Client: The target is small ribosomal subunit protein bS6 from Caminibacter mediatlanticus: MSLRHYETMVIVKPTLTDEEKEAIIDNIKKVISDFKGEVVAVDNIGVRELAYPIEKFERGHYYIIYYKAPAEAVIELERQLRYNEEVLRFMTVKYETKKDIKRWEEMAKNV

The starting antibody Fv, numbered sequentially along each chain, is: VH: EVQLVESGGGLVQPGGSLRLSCAASGFTISNYAIHWVRQAPGKGLEWVASIVVGDDSTYYADSVKGRFTISADTSKNTAYLQMNSLRAEDTAVYYCARELYFGWAVFAYWGQGTLVTVSS VL: DIQMTQSPSSLSASVGDRVTITCRASQSISSNLAWYQQKPGKAPKLLIYSASTLQSGVPSRFSGSRSGTDFTLTISSLQPEDFATYYCQQAKRLPLTFGQGTKVEIK

Predicted structure:
Amino acid sequence: MSLRHYETMVIVKPTLTDEEKEAIIDNIKKVISDFKGEVVAVDNIGVRELAYPIEKFERGHYYIIYYKAPAEAVIELERQLRYNEEVLRFMTVKYETKKDIKRWEEMAKNV
Amino acid sequence: EVQLVESGGGLVQPGGSLRLSCAASGFTISNYAIHWVRQAPGKGLEWVASIVVGDDSTYYADSVKGRFTISADTSKNTAYLQMNSLRAEDTAVYYCARELYFGWAVFAYWGQGTLVTVSS
Amino acid sequence: DIQMTQSPSSLSASVGDRVTITCRASQSISSNLAWYQQKPGKAPKLLIYSASTLQSGVPSRFSGSRSGTDFTLTISSLQPEDFATYYCQQAKRLPLTFGQGTKVEIK
Repeated sequence: MSLRHYETMVIVKPTLTDEEKEAIIDNIKKVISDFKGEVVAVDNIGVRELAYPIEKFERGHYYIIYYKAPAEAVIELERQLRYNEEVLRFMTVKYETKKDIKRWEEMAKNV
Repeated sequence: EVQLVESGGGLVQPGGSLRLSCAASGFTISNYAIHWVRQAPGKGLEWVASIVVGDDSTYYADSVKGRFTISADTSKNTAYLQMNSLRAEDTAVYYCARELYFGWAVFAYWGQGTLVTVSS
Repeated sequence: DIQMTQSPSSLSASVGDRVTITCRASQSISSNLAWYQQKPGKAPKLLIYSASTLQSGVPSRFSGSRSGTDFTLTISSLQPEDFATYYCQQAKRLPLTFGQGTKVEIK
């Protein structure tokens, strides 16, 4: 399987306990690992007050996960995130060119 | 590649109407908020309206409330700004924009703008 | 509503100069501030978000800082392509508001 560079941002409900948030992140890591991918960094941005409400929440807890994985891992990860009621939003970016991969590496290193 | 392309600008008389379109590509608008920002000739930037496409929440600047309506058609990946009861002070270049991160309202992606001129 | 007061409204500078532009919020916005560059006939370009975080692809000569409600954009060594108008924008809450702009011109 060919590993590609990805960034997935996940916004979870701010009312979750630390244990509940950790479980979400651990599941993300497990999905990536099950497809022989590698999580390079997890940026726990924390709770941010939103400029406008998301699903009536005025705050969200932001994570950015930097990982290398086959495309199949991303498909399964997004499927699981879509059905997780505690996840408000997620967004995945694929980094393909040498220039973009270098930017990805710098961002992951600075976590 | 993320792109936004505005269209629908033109010359209109005061009291008239126009509908602007913002065609998005390189991303699915249902996962984002889409914003309209305008700039009168020789002036600064002014936020006009926002739509959180996924839950259909809309927000307007006081200067346009009751006259402008923002909407989206996810099947066309396009947002719209319906502008009614237009006034001379609505004359501007209208940009649509997508935020860098959902919920942060920081605009990393902008269209080229479409000019609306309201003149008798 | 949060008002953003930007200064100066214009400045003249030479290539190689250090340029500083300031923006003040009328109330606390934490670090929820962005800086944009705009050239004539073009859409604004995001330079900095969260007061000090450089957007991808923006040269390292640009930097941002915060002291309370005062925000600063600095260009450490002005280049020919940096002659433009700069705007700050608060991203704390709606209505989103911009500074009046600072036009940076060649001396």

Consultant: All structures here are models, and the binding effects estimated from them have not been tested experimentally.

Client: The first round puts phenylalanine in place of heavy-chain Gly103 in CDR-H3, whose backbone hydrogen-bonds to the target's Ala51 backbone and to Tyr52. What happens?

Consultant: The variant is predicted to bind far worse, with no reliable placement on the target. Glycine probably lets the two backbones approach more closely than a bulky side chain allows.

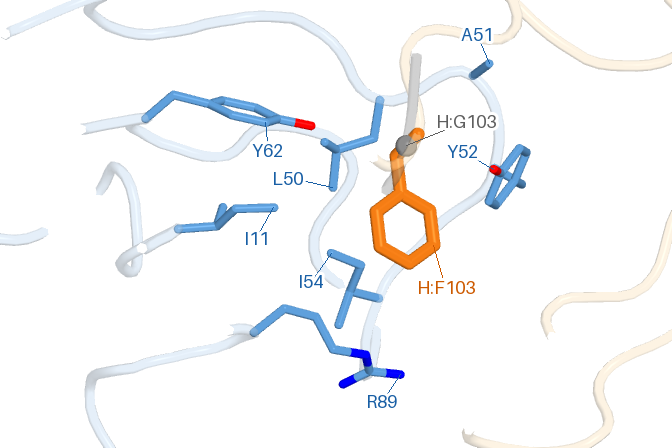
Phenylalanine in place of heavy-chain Gly103, near target Ala51, Tyr52 and Tyr62, with the old side chain gray, the new one orange and target residues blue. Here and below, any dashes link polar atoms that lie close in one sampled model; the text counts only contacts that most of the models share.

Client: What about tyrosine in place of heavy-chain Ala33, which rests against target Tyr52 from CDR-H1?

Consultant: The modelled interface deteriorates sharply, and the binding position becomes uncertain. There may be room beside Tyr52 for a methyl group but not another ring.

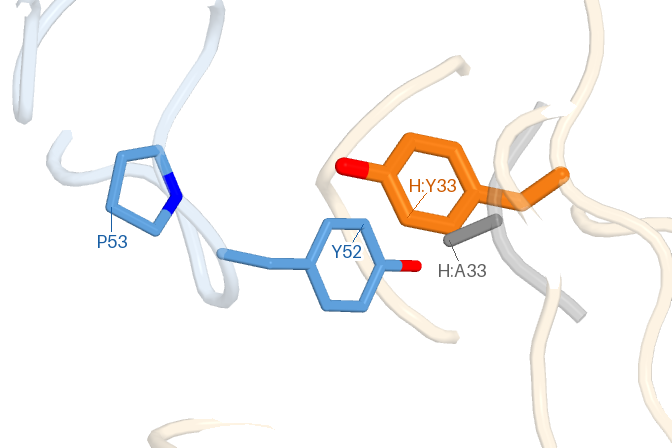
Tyrosine in place of heavy-chain Ala33, with target Tyr52 and Pro53.

Client: Heavy-chain Glu99 in CDR-H3 lies against target Tyr52 and hydrogen-bonds to it. How does isoleucine fare in its place?

Consultant: Predicted affinity is much lower, and no dependable complex emerges. Isoleucine's side chain cannot hydrogen-bond, which suggests that the polar link matters.

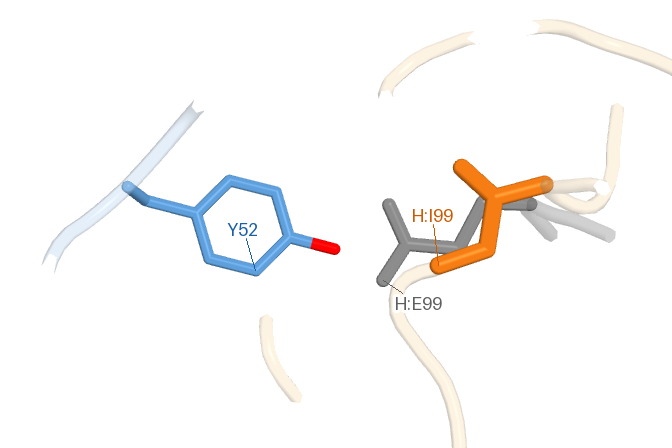
Isoleucine in place of heavy-chain Glu99, with target Tyr52.

Client: Next is phenylalanine in place of heavy-chain Gly54, a CDR-H2 residue that only grazes target Arg89.

Consultant: This is predicted to bind better and becomes the current lead. The ring settles against Arg89, plausibly filling empty space, and aromatic faces pair well with arginine. Elsewhere, light-chain Ser50 gains a hydrogen bond to target Arg48, and light-chain Lys92 gains contact with target Glu49.

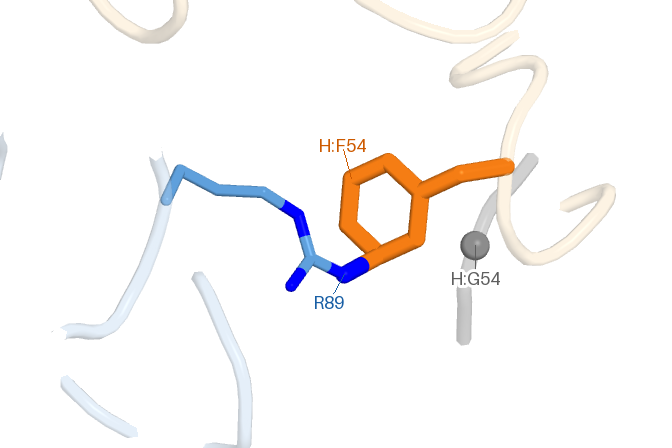
Phenylalanine in place of heavy-chain Gly54, with target Arg89.

Client: That light-chain Lys92, in CDR-L3, both touches target Glu49 and forms a salt bridge with it. What does arginine do in its place?

Consultant: The modelled interaction gets stronger, so the current lead now carries both replacements. Arginine keeps the same contacts, while new hydrogen bonds join light-chain Asn32 to the target's Glu49 backbone and the heavy-chain Asn31 backbone to target Arg89. Arginine's broader charged group may hold the glutamate more favorably.

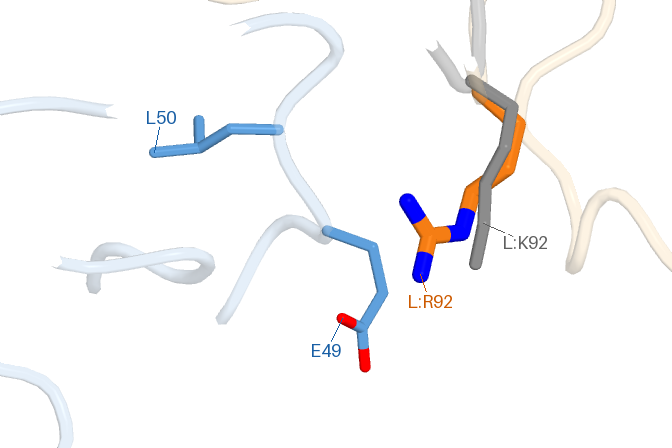
Arginine in place of light-chain Lys92, with target Glu49 and Leu50.

Client: And glutamate in place of heavy-chain Trp104, which sits in CDR-H3 against target Ile45, Arg48 and Tyr62?

Consultant: Predicted affinity is far lower. Glutamate makes a salt bridge with Arg48 but reaches neither Ile45 nor Tyr62, and light-chain Asn32 loses its contact with Arg48. A charge pair apparently cannot make up for the broad indole surface.

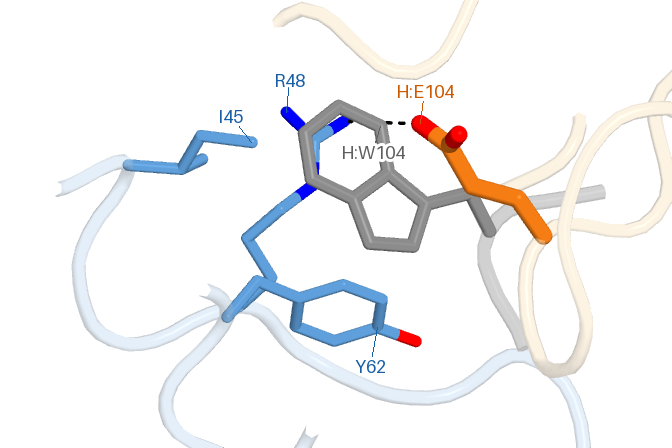
Glutamate in place of heavy-chain Trp104, with target Ile45, Arg48 and Tyr62.

Client: Suppose tyrosine goes in place of heavy-chain Glu99, the hydrogen-bonding neighbor of target Tyr52.

Consultant: The design is predicted to bind far worse, without a trustworthy binding position. Tyrosine can hydrogen-bond, yet fares poorly like isoleucine, so the site probably needs glutamate's particular reach, shape or charge.

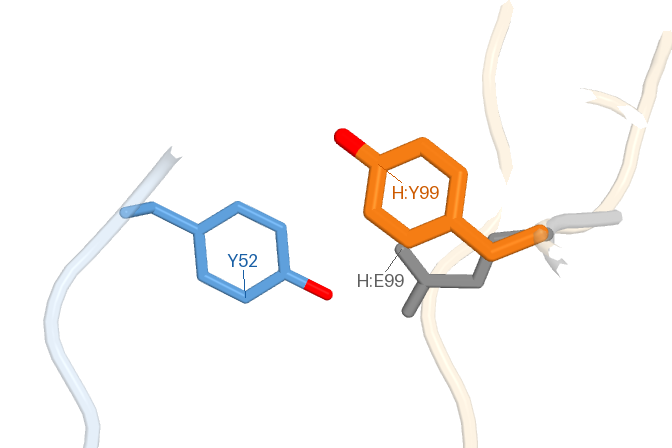
Tyrosine in place of heavy-chain Glu99, laid onto the earlier design's pose, with target Tyr52.

Client: Heavy-chain Tyr32 in CDR-H1 leans on target Met91. How does phenylalanine do in its place?

Consultant: Predicted affinity is about the same, and the current lead stays. Phenylalanine still meets Met91, so the ring seems to supply the contact with little help from the hydroxyl.

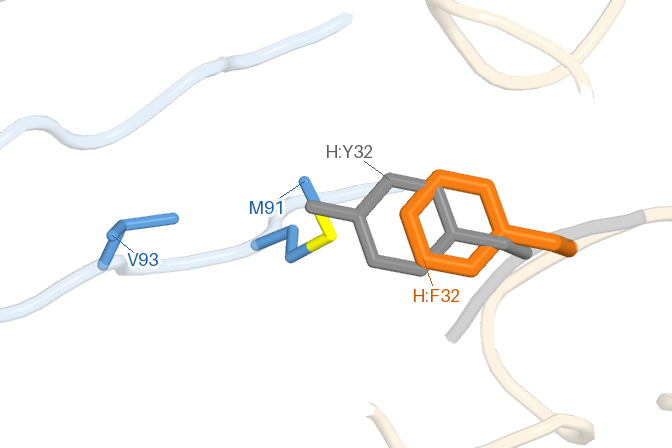
Phenylalanine in place of heavy-chain Tyr32, with target Met91 and Val93.

Client: What about phenylalanine in place of heavy-chain Trp104, the residue spanning target Ile45, Arg48 and Tyr62?

Consultant: The modelled interaction gets much weaker. The smaller ring retains only Arg48, and light-chain Asn32 loses its links to target Arg48 and Glu49. Together with the glutamate result, this suggests that tryptophan's full size is needed to cover all three partners.

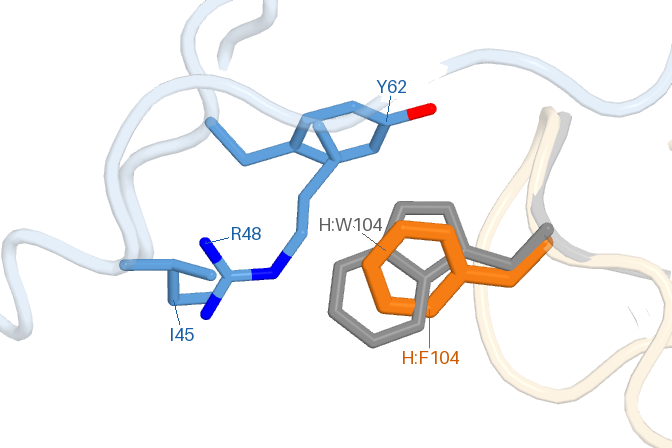
Phenylalanine in place of heavy-chain Trp104, with target Ile45, Arg48 and Tyr62.

Client: This round has lysine in place of heavy-chain Tyr59, a CDR-H2 residue in contact with target Tyr52.

Consultant: It is predicted to bind worse. Lysine finds no lasting partner on the target, probably because a flexible, charged chain is a poor substitute for one ring lying against another.

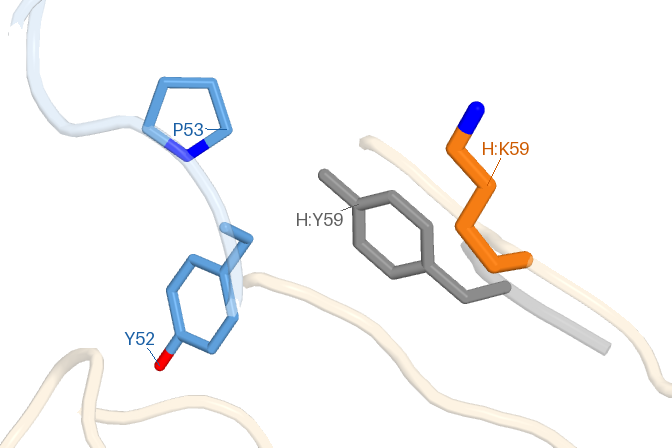
Lysine in place of heavy-chain Tyr59, with target Tyr52 and Pro53.

Client: And arginine in place of heavy-chain Gly103, where the backbone bonds to target Ala51 and Tyr52?

Consultant: The modelled interface deteriorates severely, leaving no credible docked arrangement. Arginine is flexible and polar but does as poorly as phenylalanine, which points to bulk or backbone geometry as the problem.

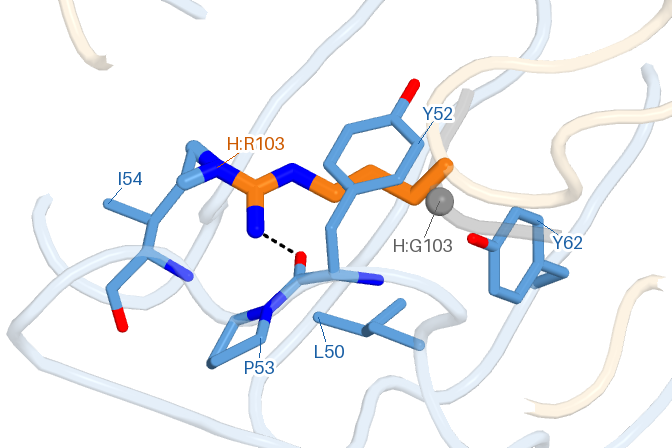
Arginine in place of heavy-chain Gly103, with target Leu50, Tyr52 and Tyr62.

Client: Heavy-chain Ala105 in CDR-H3 makes only glancing contact with target Ala51. What comes of tyrosine in its place?

Consultant: Predicted affinity is far lower, and the antibody cannot be placed with confidence. The ring may crowd the target or distort CDR-H3. A faint contact need not mean spare room.

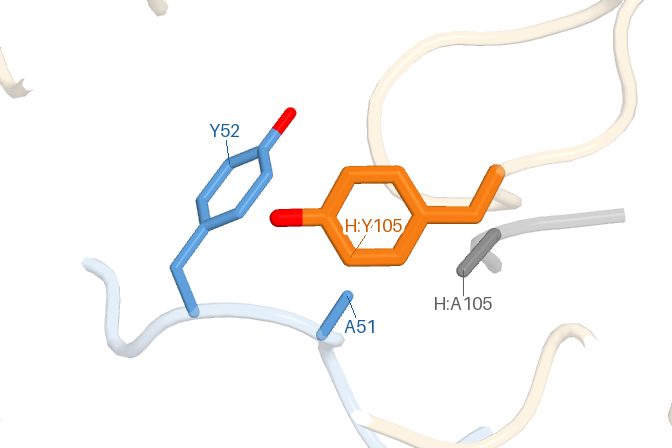
Tyrosine in place of heavy-chain Ala105, with target Ala51 and Tyr52.

Client: Now histidine in place of light-chain Asn32, which touches target Arg48 from CDR-L1 and hydrogen-bonds to the target's Glu49 backbone?

Consultant: The modelled interaction is essentially unchanged, and the replacement is not kept. Histidine preserves both contacts and also lies against Glu49. It appears to be a fair stand-in, being another compact hydrogen-bond donor.

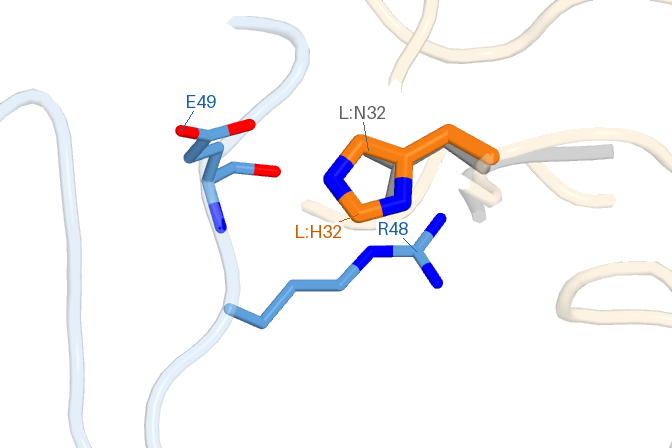
Histidine in place of light-chain Asn32, with target Arg48 and Glu49.

Client: Heavy-chain Phe102 in CDR-H3 touches target Tyr52, Ile54, Arg89 and Met91, and its backbone hydrogen-bonds to target Tyr62. What about proline in its place?

Consultant: The design is predicted to bind far better and becomes the current lead. Proline keeps the backbone bond and nestles against target Met9 and Met91. Heavy-chain Phe54 now reaches target Tyr52 and Ile54, while heavy-chain Asn31 trades its bond to target Arg89 for contact with Met91. Proline may stiffen the loop in a suitable shape while freeing space for Phe54.

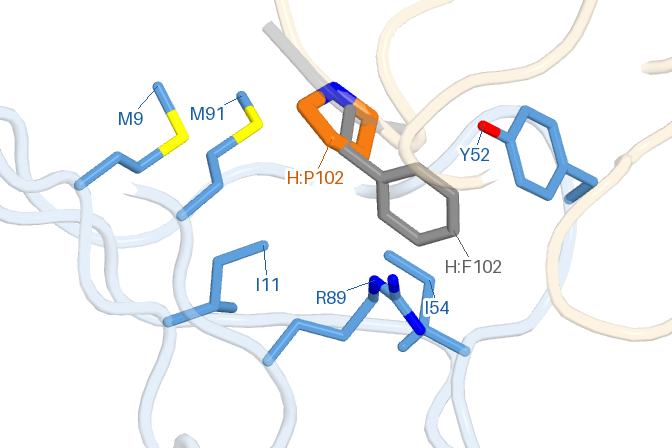
Proline in place of heavy-chain Phe102, with target Met9, Tyr52, Ile54, Arg89 and Met91.

Client: What if glycine returns in place of heavy-chain Phe54, which now contacts target Tyr52, Ile54 and Arg89?

Consultant: The modelled interaction gets far weaker. Glycine merely brushes Arg89, and heavy-chain Tyr59 loses target Tyr52. Heavy-chain Asp55 gains a salt bridge to Arg89 and a hydrogen bond to the target's Glu55 backbone, but these do not compensate. With Phe102 gone, the ring at heavy-chain position 54 is probably what covers this patch.

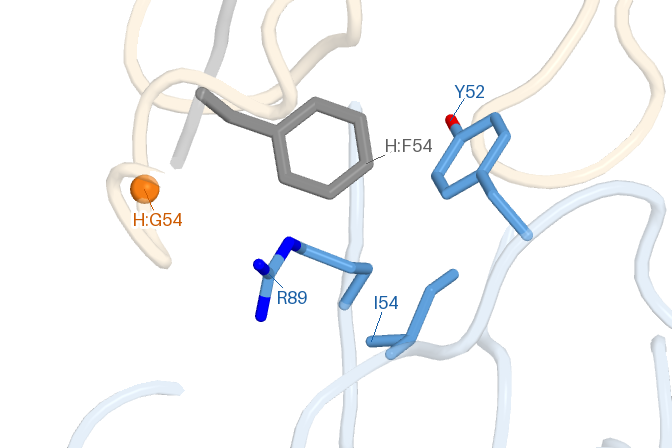
Glycine in place of heavy-chain Phe54, with target Tyr52, Ile54 and Arg89.

Client: How about tryptophan in place of light-chain Asn32, with its contact to target Arg48 and its bond to the Glu49 backbone?

Consultant: Predicted affinity is lower. Tryptophan still touches Arg48 and hydrogen-bonds to Glu49, though no longer through the target's backbone. Light-chain Ser50 loses its bond to Arg48 and light-chain Arg92 its salt bridge with Glu49, so the large ring likely disturbs its neighbors.

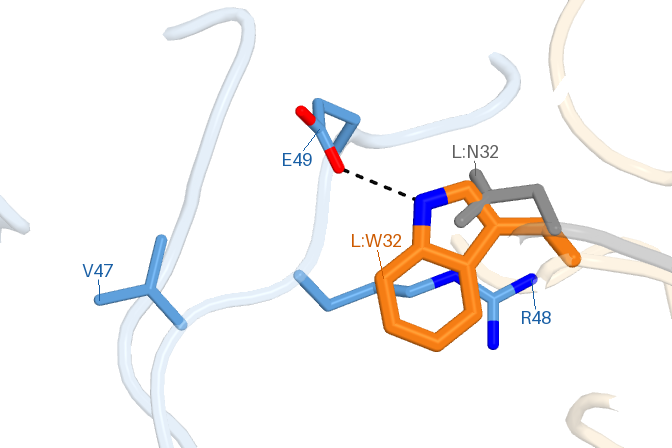
Tryptophan in place of light-chain Asn32, with target Val47, Arg48 and Glu49.

Client: And glutamate in place of that same light-chain Asn32, beside target Arg48 and Glu49?

Consultant: The modelled interface deteriorates. Glutamate touches both residues and keeps a bond to the Glu49 backbone, but heavy-chain Phe54, Tyr101 and Trp104 lose links to target Tyr52, Ile45 and Arg48, respectively. A negative charge next to Glu49 may shift the fit, though the local contacts do not clearly explain those losses.

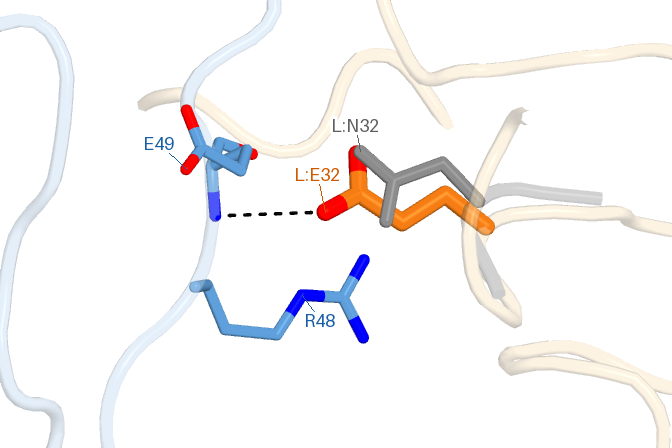
Glutamate in place of light-chain Asn32, with target Arg48 and Glu49.

Client: What happens with isoleucine in place of heavy-chain Gly103, the backbone partner of target Ala51 and Tyr52?

Consultant: It is predicted to bind much worse. Isoleucine touches target Leu50, Tyr52 and Ile54, but both backbone hydrogen bonds disappear, and heavy-chain Phe54 and Glu99 lose their packing with Tyr52. New contacts elsewhere do not offset this. As with phenylalanine and arginine, the side chain seems to prevent the close approach that glycine allows.

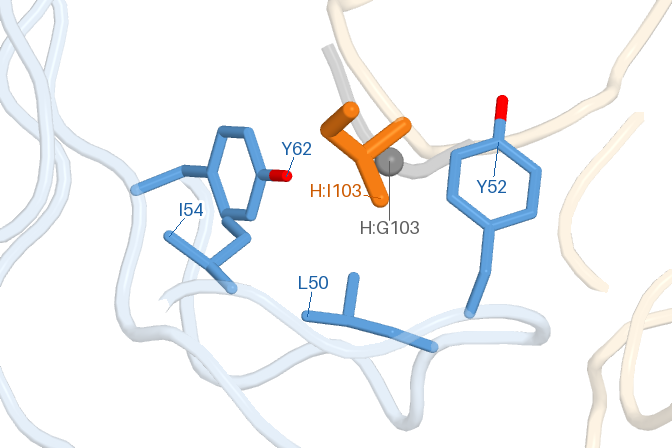
Isoleucine in place of heavy-chain Gly103, with target Leu50, Tyr52, Ile54 and Tyr62.

Client: Which design comes out best overall?

Consultant: The one with phenylalanine in place of heavy-chain Gly54, proline in place of heavy-chain Phe102 and arginine in place of light-chain Lys92. It is predicted to bind far better than the start, with a confidently modelled interface.

Its sequence is: VH: EVQLVESGGGLVQPGGSLRLSCAASGFTISNYAIHWVRQAPGKGLEWVASIVVFDDSTYYADSVKGRFTISADTSKNTAYLQMNSLRAEDTAVYYCARELYPGWAVFAYWGQGTLVTVSS VL: DIQMTQSPSSLSASVGDRVTITCRASQSISSNLAWYQQKPGKAPKLLIYSASTLQSGVPSRFSGSRSGTDFTLTISSLQPEDFATYYCQQARRLPLTFGQGTKVEIK

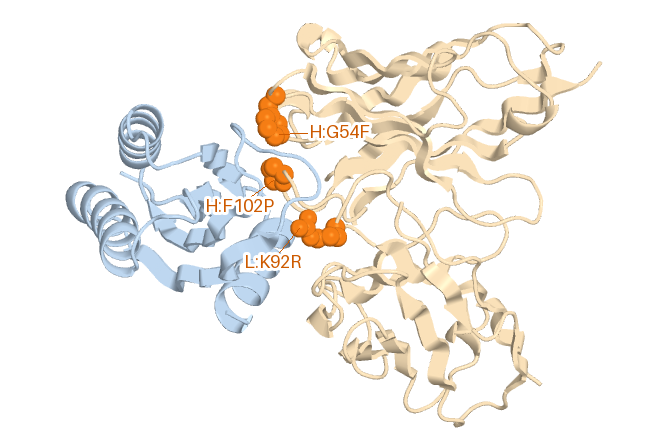
The whole final complex, with the target pale blue, the binder pale orange and the side chains that differ from the start as orange spheres.

Client: So what does this target want from a binder?

Consultant: The predictions favor a close fit around the target's Tyr52 loop. On the heavy chain, that means glycine at 103 for backbone hydrogen bonds, glutamate at 99 to bond with Tyr52, small residues at 33 and 105, and a ring at 59.

Across the neighboring strands, they favor heavy-chain Trp104 over target Ile45, Arg48 and Tyr62, and heavy-chain Pro102 against target Met9 and Met91, paired with heavy-chain Phe54 covering target Tyr52, Ile54 and Arg89. Either tyrosine or phenylalanine serves at heavy-chain 32. On the light chain, they favor arginine at 92 for target Glu49, and asparagine or histidine at 32.

The changes they disfavor are added bulk at heavy-chain 33, 103 or 105, loss of heavy-chain Glu99, tryptophan or glutamate at light-chain 32, and giving up the rings at heavy-chain 54, 59 or 104, even when a new salt bridge forms in exchange.